# Refining a minibinder against a Sporosarcina SpoOB domain protein

The target was the SpoOB alpha-helical domain-containing protein from Sporosarcina.

Target sequence: MKEEQLTIAQALKFTRHDFLNDLQIILMNIDLGNTERAKKTILATTNKMKQHALLSSLSLPKTEIWLATFEWIHTSFDKLLTCHVKAPITNVSDDDLVSSLQKLIKQVENVLDPFSEYEAHFDILSVKEEWVIKLSVTGKLPKLEAKCSEDKNFTIEEQFKENLWTFTVRGR

Starting binder: SNDEIIRVIDEIEDIAEEIAEALEDIARKLDDDDDDDDDDDDEIKKELAKLFNIFADKLEELYEEIEEEEKEKKK

Structure prediction before any mutation:
Amino acid sequence: MKEEQLTIAQALKFTRHDFLNDLQIILMNIDLGNTERAKKTILATTNKMKQHALLSSLSLPKTEIWLATFEWIHTSFDKLLTCHVKAPITNVSDDDLVSSLQKLIKQVENVLDPFSEYEAHFDILSVKEEWVIKLSVTGKLPKLEAKCSEDKNFTIEEQFKENLWTFTVRGR
Amino acid sequence: SNDEIIRVIDEIEDIAEEIAEALEDIARKLDDDDDDDDDDDDEIKKELAKLFNIFADKLEELYEEIEEEEKEKKK
Repeated sequence: MKEEQLTIAQALKFTRHDFLNDLQIILMNIDLGNTERAKKTILATTNKMKQHALLSSLSLPKTEIWLATFEWIHTSFDKLLTCHVKAPITNVSDDDLVSSLQKLIKQVENVLDPFSEYEAHFDILSVKEEWVIKLSVTGKLPKLEAKCSEDKNFTIEEQFKENLWTFTVRGR
Repeated sequence: SNDEIIRVIDEIEDIAEEIAEALEDIARKLDDDDDDDDDDDDEIKKELAKLFNIFADKLEELYEEIEEEEKEKKK
């Protein structure tokens, strides 16, 4: 799945499979009498669904698809999505933004252990004339030097802490 | 095409949002089940299975709609 485009049939299959997996965990915890864990799993599932529904409010279709399908393409990551979208993003090229995010993730994957699992938390804020996409990566991370890069309409700042990398993509 | 994939993802997200509301209702029923009623657990599991079937049916309908559009384009 690394370099392949996602087909419609694959999107439907992955969507159904992910929901079935969540339901199986919920059912297992009910069967074991773990009501609090079952409730937590339900609420995690519903929060994931609600956060994903906010992506269309960005008005960046290619970036939206990349974010929505991230876990199906980048299988070393469990994704967490947090959206505070009050306004669409209108001062950046969708193609430029999604290309930069794709390059960022490829660079991260190149230095990570392919046999480990990581969490990728996308925290998206879009309010009146300001937007930020923050990517936080956790797991067993190697040591890297921080650097800052700029593109035409946005900047990318990097922070590398023990077991936490943060990449902040910010509009200008 | 890319436009069709965009539409499909948006429709999946809309379907999921409806399912999320029903799941939250079920989470509230789990809180009420703290009153030690075993029959409520069986009803909750049946509701979860129904939600999966509803979700799967809506995804199947979306797939069939896309296939019909492909056939119309070939005419």

All structures and binding outcomes here were computed rather than measured.

## Step 1: D10E and E60D

Asp10, on the binder's first helix, lay near the similarly charged target Glu64; Glu60, on the second, had no consistent partner. The pair outperformed the starting design in silico and became the template, the design receiving further replacements. Glu10 remained near Glu64, while Asp60 formed a salt bridge with target Arg16. That attraction may have helped, but neither replacement was tested alone.

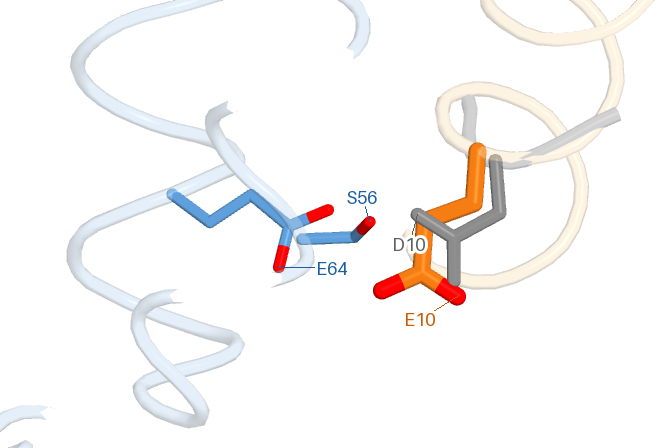
D10E near target Ser56 and Glu64, with the old side chain gray, the new one orange and target residues blue. Here and below, any dashes link polar atoms that lie close in one sampled model; the text goes by what most predictions agree on, which may be fewer bonds.

## Step 2: F55D

Binder Phe55 rested against target Thr15 and Phe19. Aspartate was predicted to be strongly deleterious and was discarded. The binder could no longer be placed reliably, probably because a short, charged group is costly to bury where an aromatic ring had covered nonpolar surface.

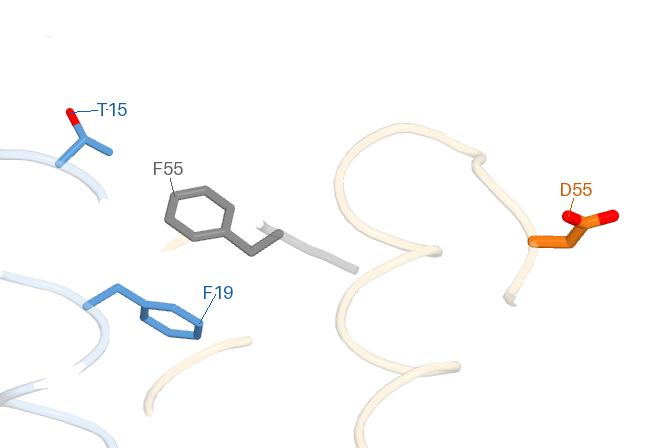
F55D laid onto the earlier design's pose, with target Thr15 and Phe19.

## Step 3: A16V and L59F

Binder Ala16 touched target Met49, and Leu59 lay against target Leu12, Thr15 and Arg16. The variant greatly underperformed in silico, so the template stood. No dependable binding arrangement emerged. Valine's branching is less suited to helices, and phenylalanine may have crowded the leucine site; either could have been responsible.

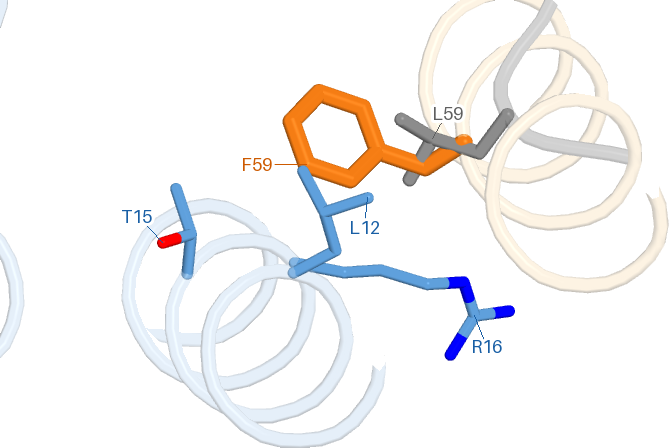
L59F with target Leu12, Thr15 and Arg16.

## Step 4: E17Y

Binder Glu17 contacted target Ala53. The replacement was predicted to be neutral and was not kept. Tyr17 retained that contact and reached target Lys50, while nearby packing rearranged. Tolerance of such different side chains suggests that this position contributed little.

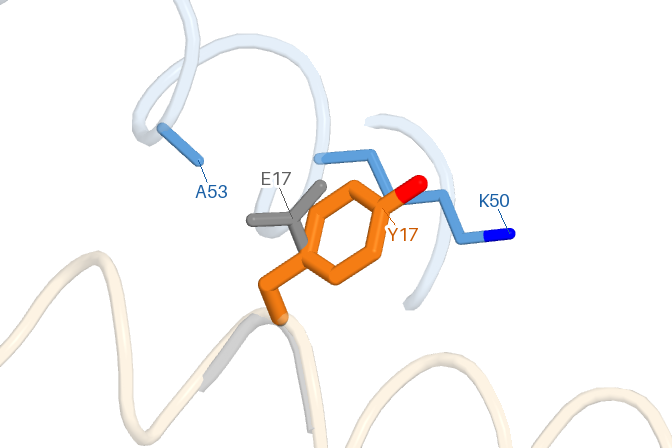
E17Y beside target Lys50 and Ala53.

## Step 5: A20L and L51M

Binder Ala20 sat against target Thr46 and Met49, whereas Leu51 only grazed target Phe19. Predicted to be severely deleterious, the pair was dropped. The modelled complex was too uncertain to read contacts from. Leucine plausibly overfilled a space suited to alanine, although Met51 could also have contributed.

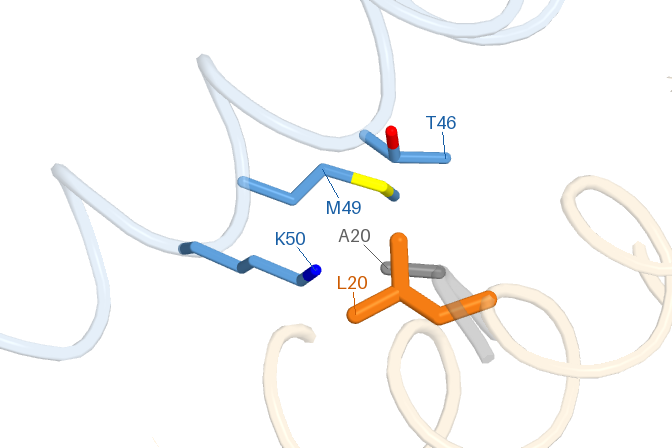
A20L with target Thr46, Met49 and Lys50.

## Step 6: A16Q

The methyl group of binder Ala16 met target Met49. Glutamine was predicted to be beneficial and entered the template. It still touched Met49, as binder Ile19 now did, while binder Leu23 traded Met49 for target Thr45, and binder Ile5 and Ile9 lost target Ile65. A flexible, helix-friendly side chain may have fitted better here, making size alone an unlikely problem for the earlier valine.

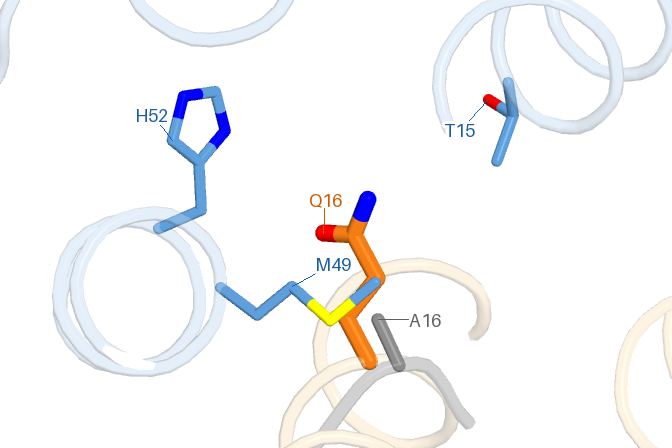
A16Q among target Thr15, Met49 and His52.

## Step 7: L59W and I66F

Binder Leu59 contacted target Leu12, Thr15 and Arg16, and Ile66 contacted target Ile8. This variant underperformed the template by a wide margin in silico and was rejected. Both rings kept those partners, and Trp59 added a hydrogen bond to the Leu12 backbone, but binder Glu17 and Leu23 lost packing. Bulk on the second helix may have disturbed the first, outweighing the new bond.

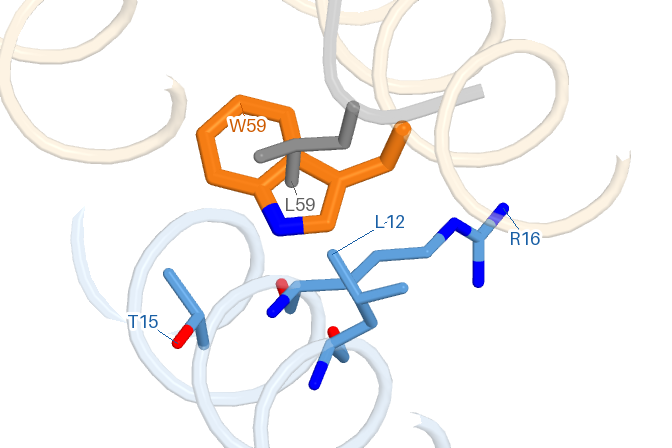
L59W against target Leu12, Thr15 and Arg16.

## Step 8: E10N and L23N

Binder Glu10 lay against target Ser56 and Glu64; binder Leu23 nestled among target Phe19, Ile42, Thr45 and Thr46. The replacements were predicted to be highly deleterious and were abandoned. Asn10 scarcely reached its neighbors. Asn23 kept Ile42 and hydrogen-bonded to Thr46, but lost Phe19 and Thr45. Weaker hydrophobic packing probably cost more than any relief of charge repulsion gained, though the effects were not separated.

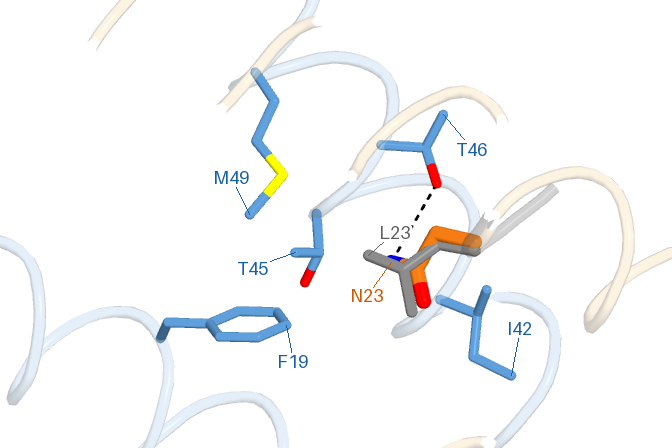
L23N among target Phe19, Ile42, Thr45, Thr46 and Met49.

## Step 9: I6H and E13Y

Binder Ile6 touched target Pro61 and Ile65, while Glu13 touched target His52 and Ala53, close to the target's acidic Glu64. The pair outperformed the template in silico and was carried forward. Both positions kept their packing partners, His6 hydrogen-bonded to Glu64, and Tyr13 removed a negative charge near it. Binder Ile5 and Ile9 regained Ile65, although binder Ile19 and Leu23 lost some packing. Better complementarity around Glu64, from either replacement or both, is a plausible explanation.

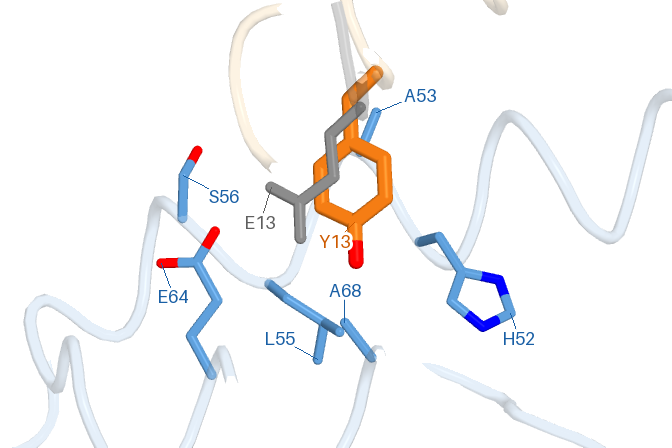
E13Y with target His52, Ala53, Leu55, Ser56, Glu64 and Ala68.

## Step 10: L48G and L51Y

Binder Leu48 leaned on target Leu23 and Leu27, and Leu51 brushed target Phe19. The prediction was strongly deleterious, leaving the template unchanged. No trustworthy placement was found. Glycine removes a hydrophobic side chain and tends to destabilize helices, making it a likely cause, though the tyrosine cannot be excluded.

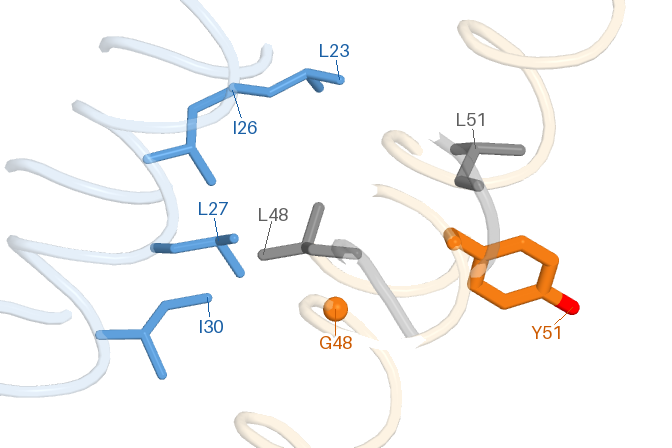
L48G and L51Y with target Leu23, Ile26, Leu27 and Ile30.

## Step 11: F52Y and D60R

Binder Phe52 lay among target Arg16, Phe19, Leu20 and Leu23, and Asp60 paired with that arginine. Together the replacements were predicted to be neutral, and neither was adopted. Tyr52 preserved the packing and hydrogen-bonded to Arg16, while Arg60 found no lasting partner. The new bond may have offset the lost salt bridge, or neither mattered much.

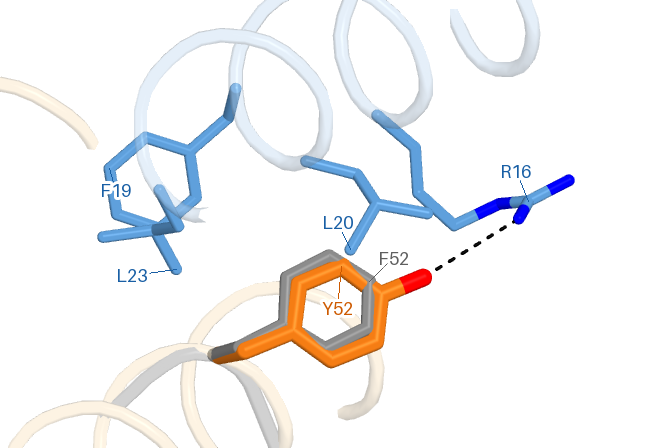
F52Y among target Arg16, Phe19, Leu20 and Leu23.

## Step 12: Y13V and L30E

Binder Tyr13 covered target His52 and Ala53, and Leu30 met target Thr35 and Ala38. The variant underperformed badly in silico and was set aside. Val13 kept only Ala53, Glu30 made no stable contact, and the binder shifted, breaking the hydrogen bond from its His6 to target Glu64. Reduced packing at separate points probably unseated the first helix.

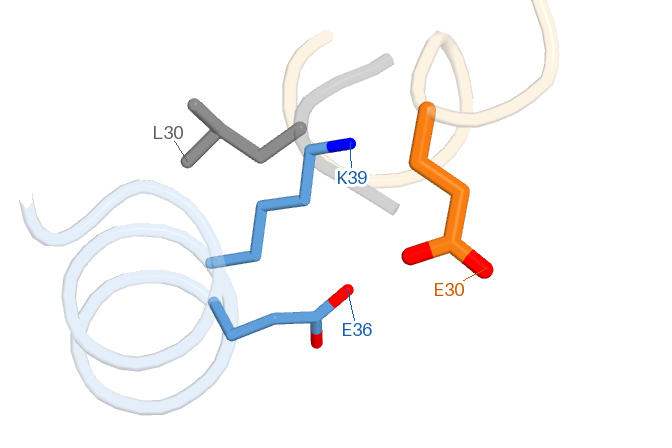
L30E near target Glu36 and Lys39, with the old binder laid onto the new pose.

## Step 13: I5F

Binder Ile5 touched target Ile8 and Ile65. Phenylalanine came out neutral in the prediction, so isoleucine stayed. The ring additionally reached target Leu6, Thr7 and Ala11, but binder Ile9 lost target Ile65 and binder Leu23 lost target Ile42. Local gains may have been cancelled elsewhere.

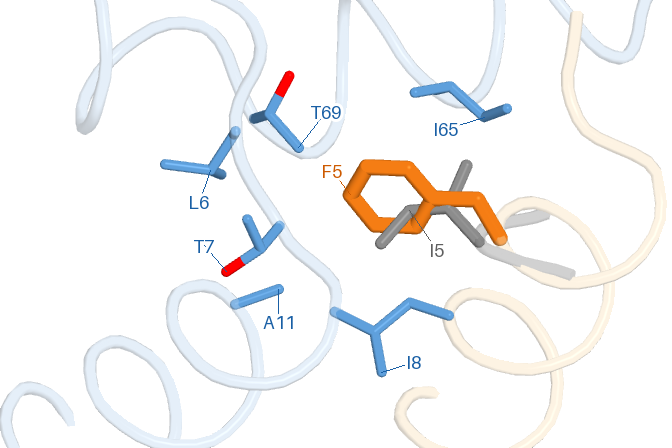
I5F with target Leu6, Thr7, Ile8, Ala11, Ile65 and Thr69.

## Step 14: E24M and L62Y

Binder Glu24 touched target Thr46 and formed a salt bridge with target Lys50; Leu62 skimmed target Leu12. The pair was predicted to be deleterious and was not retained. Met24 lay against target Leu43 and Thr46, Tyr62 remained marginal, and binder Leu59 lost Leu12. Giving up the salt bridge may explain the decline, as may the altered packing near Leu12.

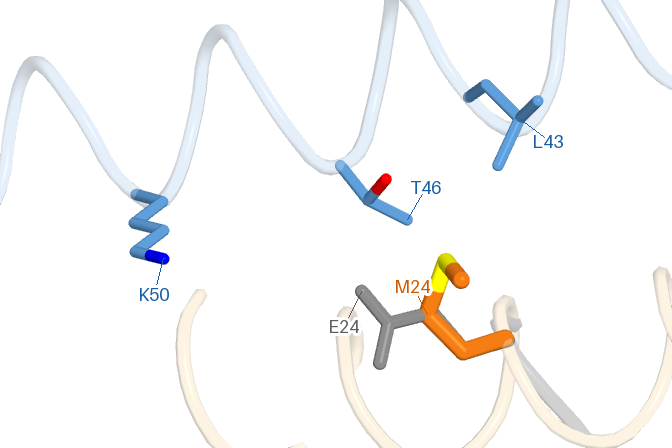
E24M beside target Leu43, Thr46 and Lys50.

## Step 15: A56F

Binder Ala56 made only glancing contact with target Arg16. The replacement underperformed in silico, and alanine remained. Phe56 reached target Arg16, Phe19 and Leu20, but binder Phe52 lost Arg16 and Leu20. The new ring apparently competed for surface that its neighbor already covered well.

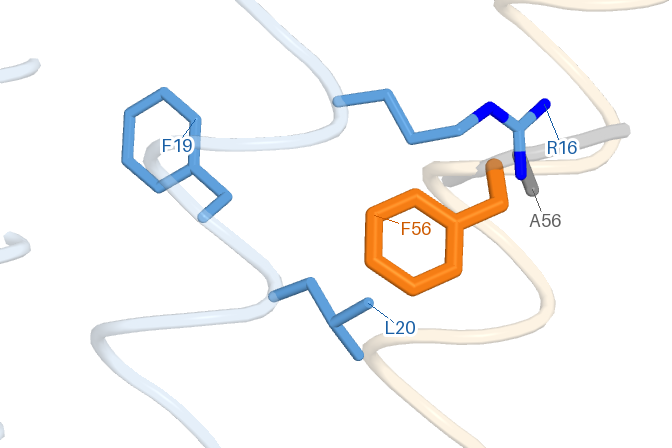
A56F with target Arg16, Phe19 and Leu20.

## Step 16: N53K and Y63F

Binder Asn53 had no regular partner, while Tyr63 rested on target Ala9 and Leu12. The predicted effect was neutral, and the template stood. Lys53 was likewise unengaged and Phe63 kept both partners, although binder Ile5 lost target Ile8. The preserved ring probably supplied the useful packing.

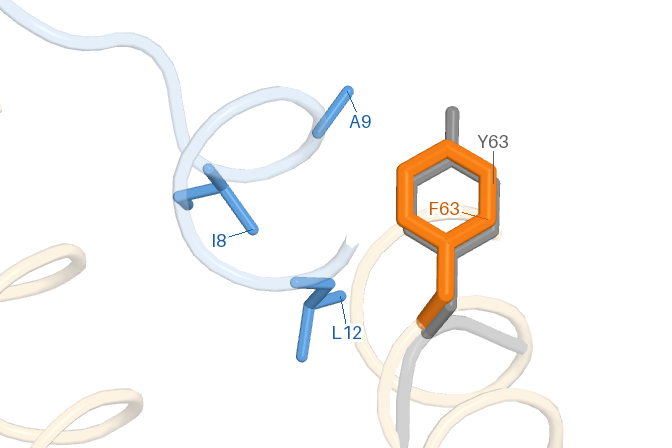
Y63F with target Ile8, Ala9 and Leu12.

## Step 17: Y63F

Binder Tyr63, lying on target Ala9 and Leu12, was now replaced alone. This too was predicted to be neutral and was not adopted. Phe63 held the same contacts, suggesting that the hydroxyl was dispensable and that N53K had made little difference.

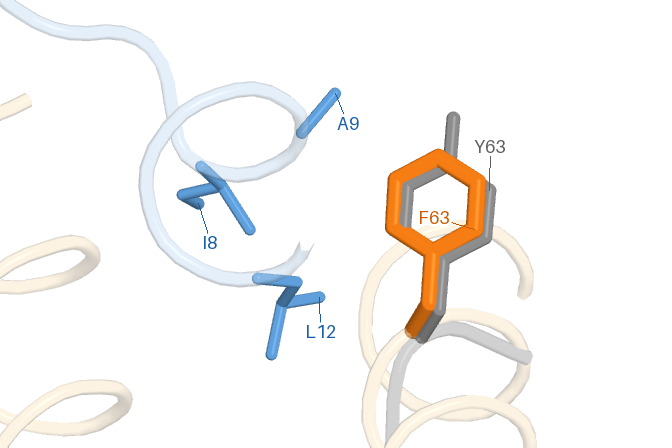
Y63F beside target Ile8, Ala9 and Leu12.

## The final design

The best design came from step 9 and carried I6H, D10E, E13Y, A16Q and E60D. It far outperformed the starting binder in silico, with a confidently predicted interface.

Final sequence: SNDEIHRVIEEIYDIQEEIAEALEDIARKLDDDDDDDDDDDDEIKKELAKLFNIFADKLDELYEEIEEEEKEKKK

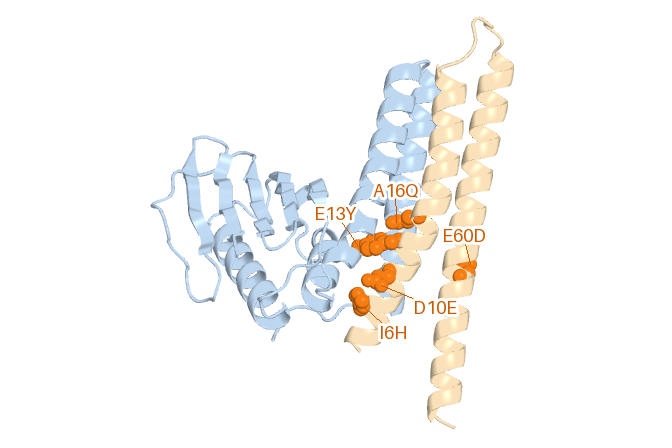
The whole final complex, with the target pale blue, the binder pale orange and side chains differing from the start as orange spheres.

## What this target wants from a binder

The predictions favored two helices presenting a closely fitted hydrophobic face. Binder Leu23, Phe52 and Phe55 surrounded target Phe19, with binder Leu30, Leu48 and Leu59 extending the packing. Evidence was most direct for Phe55; the others were changed only in pairs. Binder positions 52 and 63 accepted either phenylalanine or tyrosine.

Around this core, the predictions favored binder Gln16 against target Met49 and, jointly, a hydrogen-bonding His6 and an uncharged, aromatic Tyr13 near target Glu64. Acidic binder residues 24 and 60 complemented target Lys50 and Arg16, although the latter bridge was expendable alongside Tyr52.

Disfavored variants put polar residues or glycine into the hydrophobic face, or added bulk at binder positions 20, 56 or 59. Extra contacts did not ensure better predicted binding, particularly when they displaced existing packing.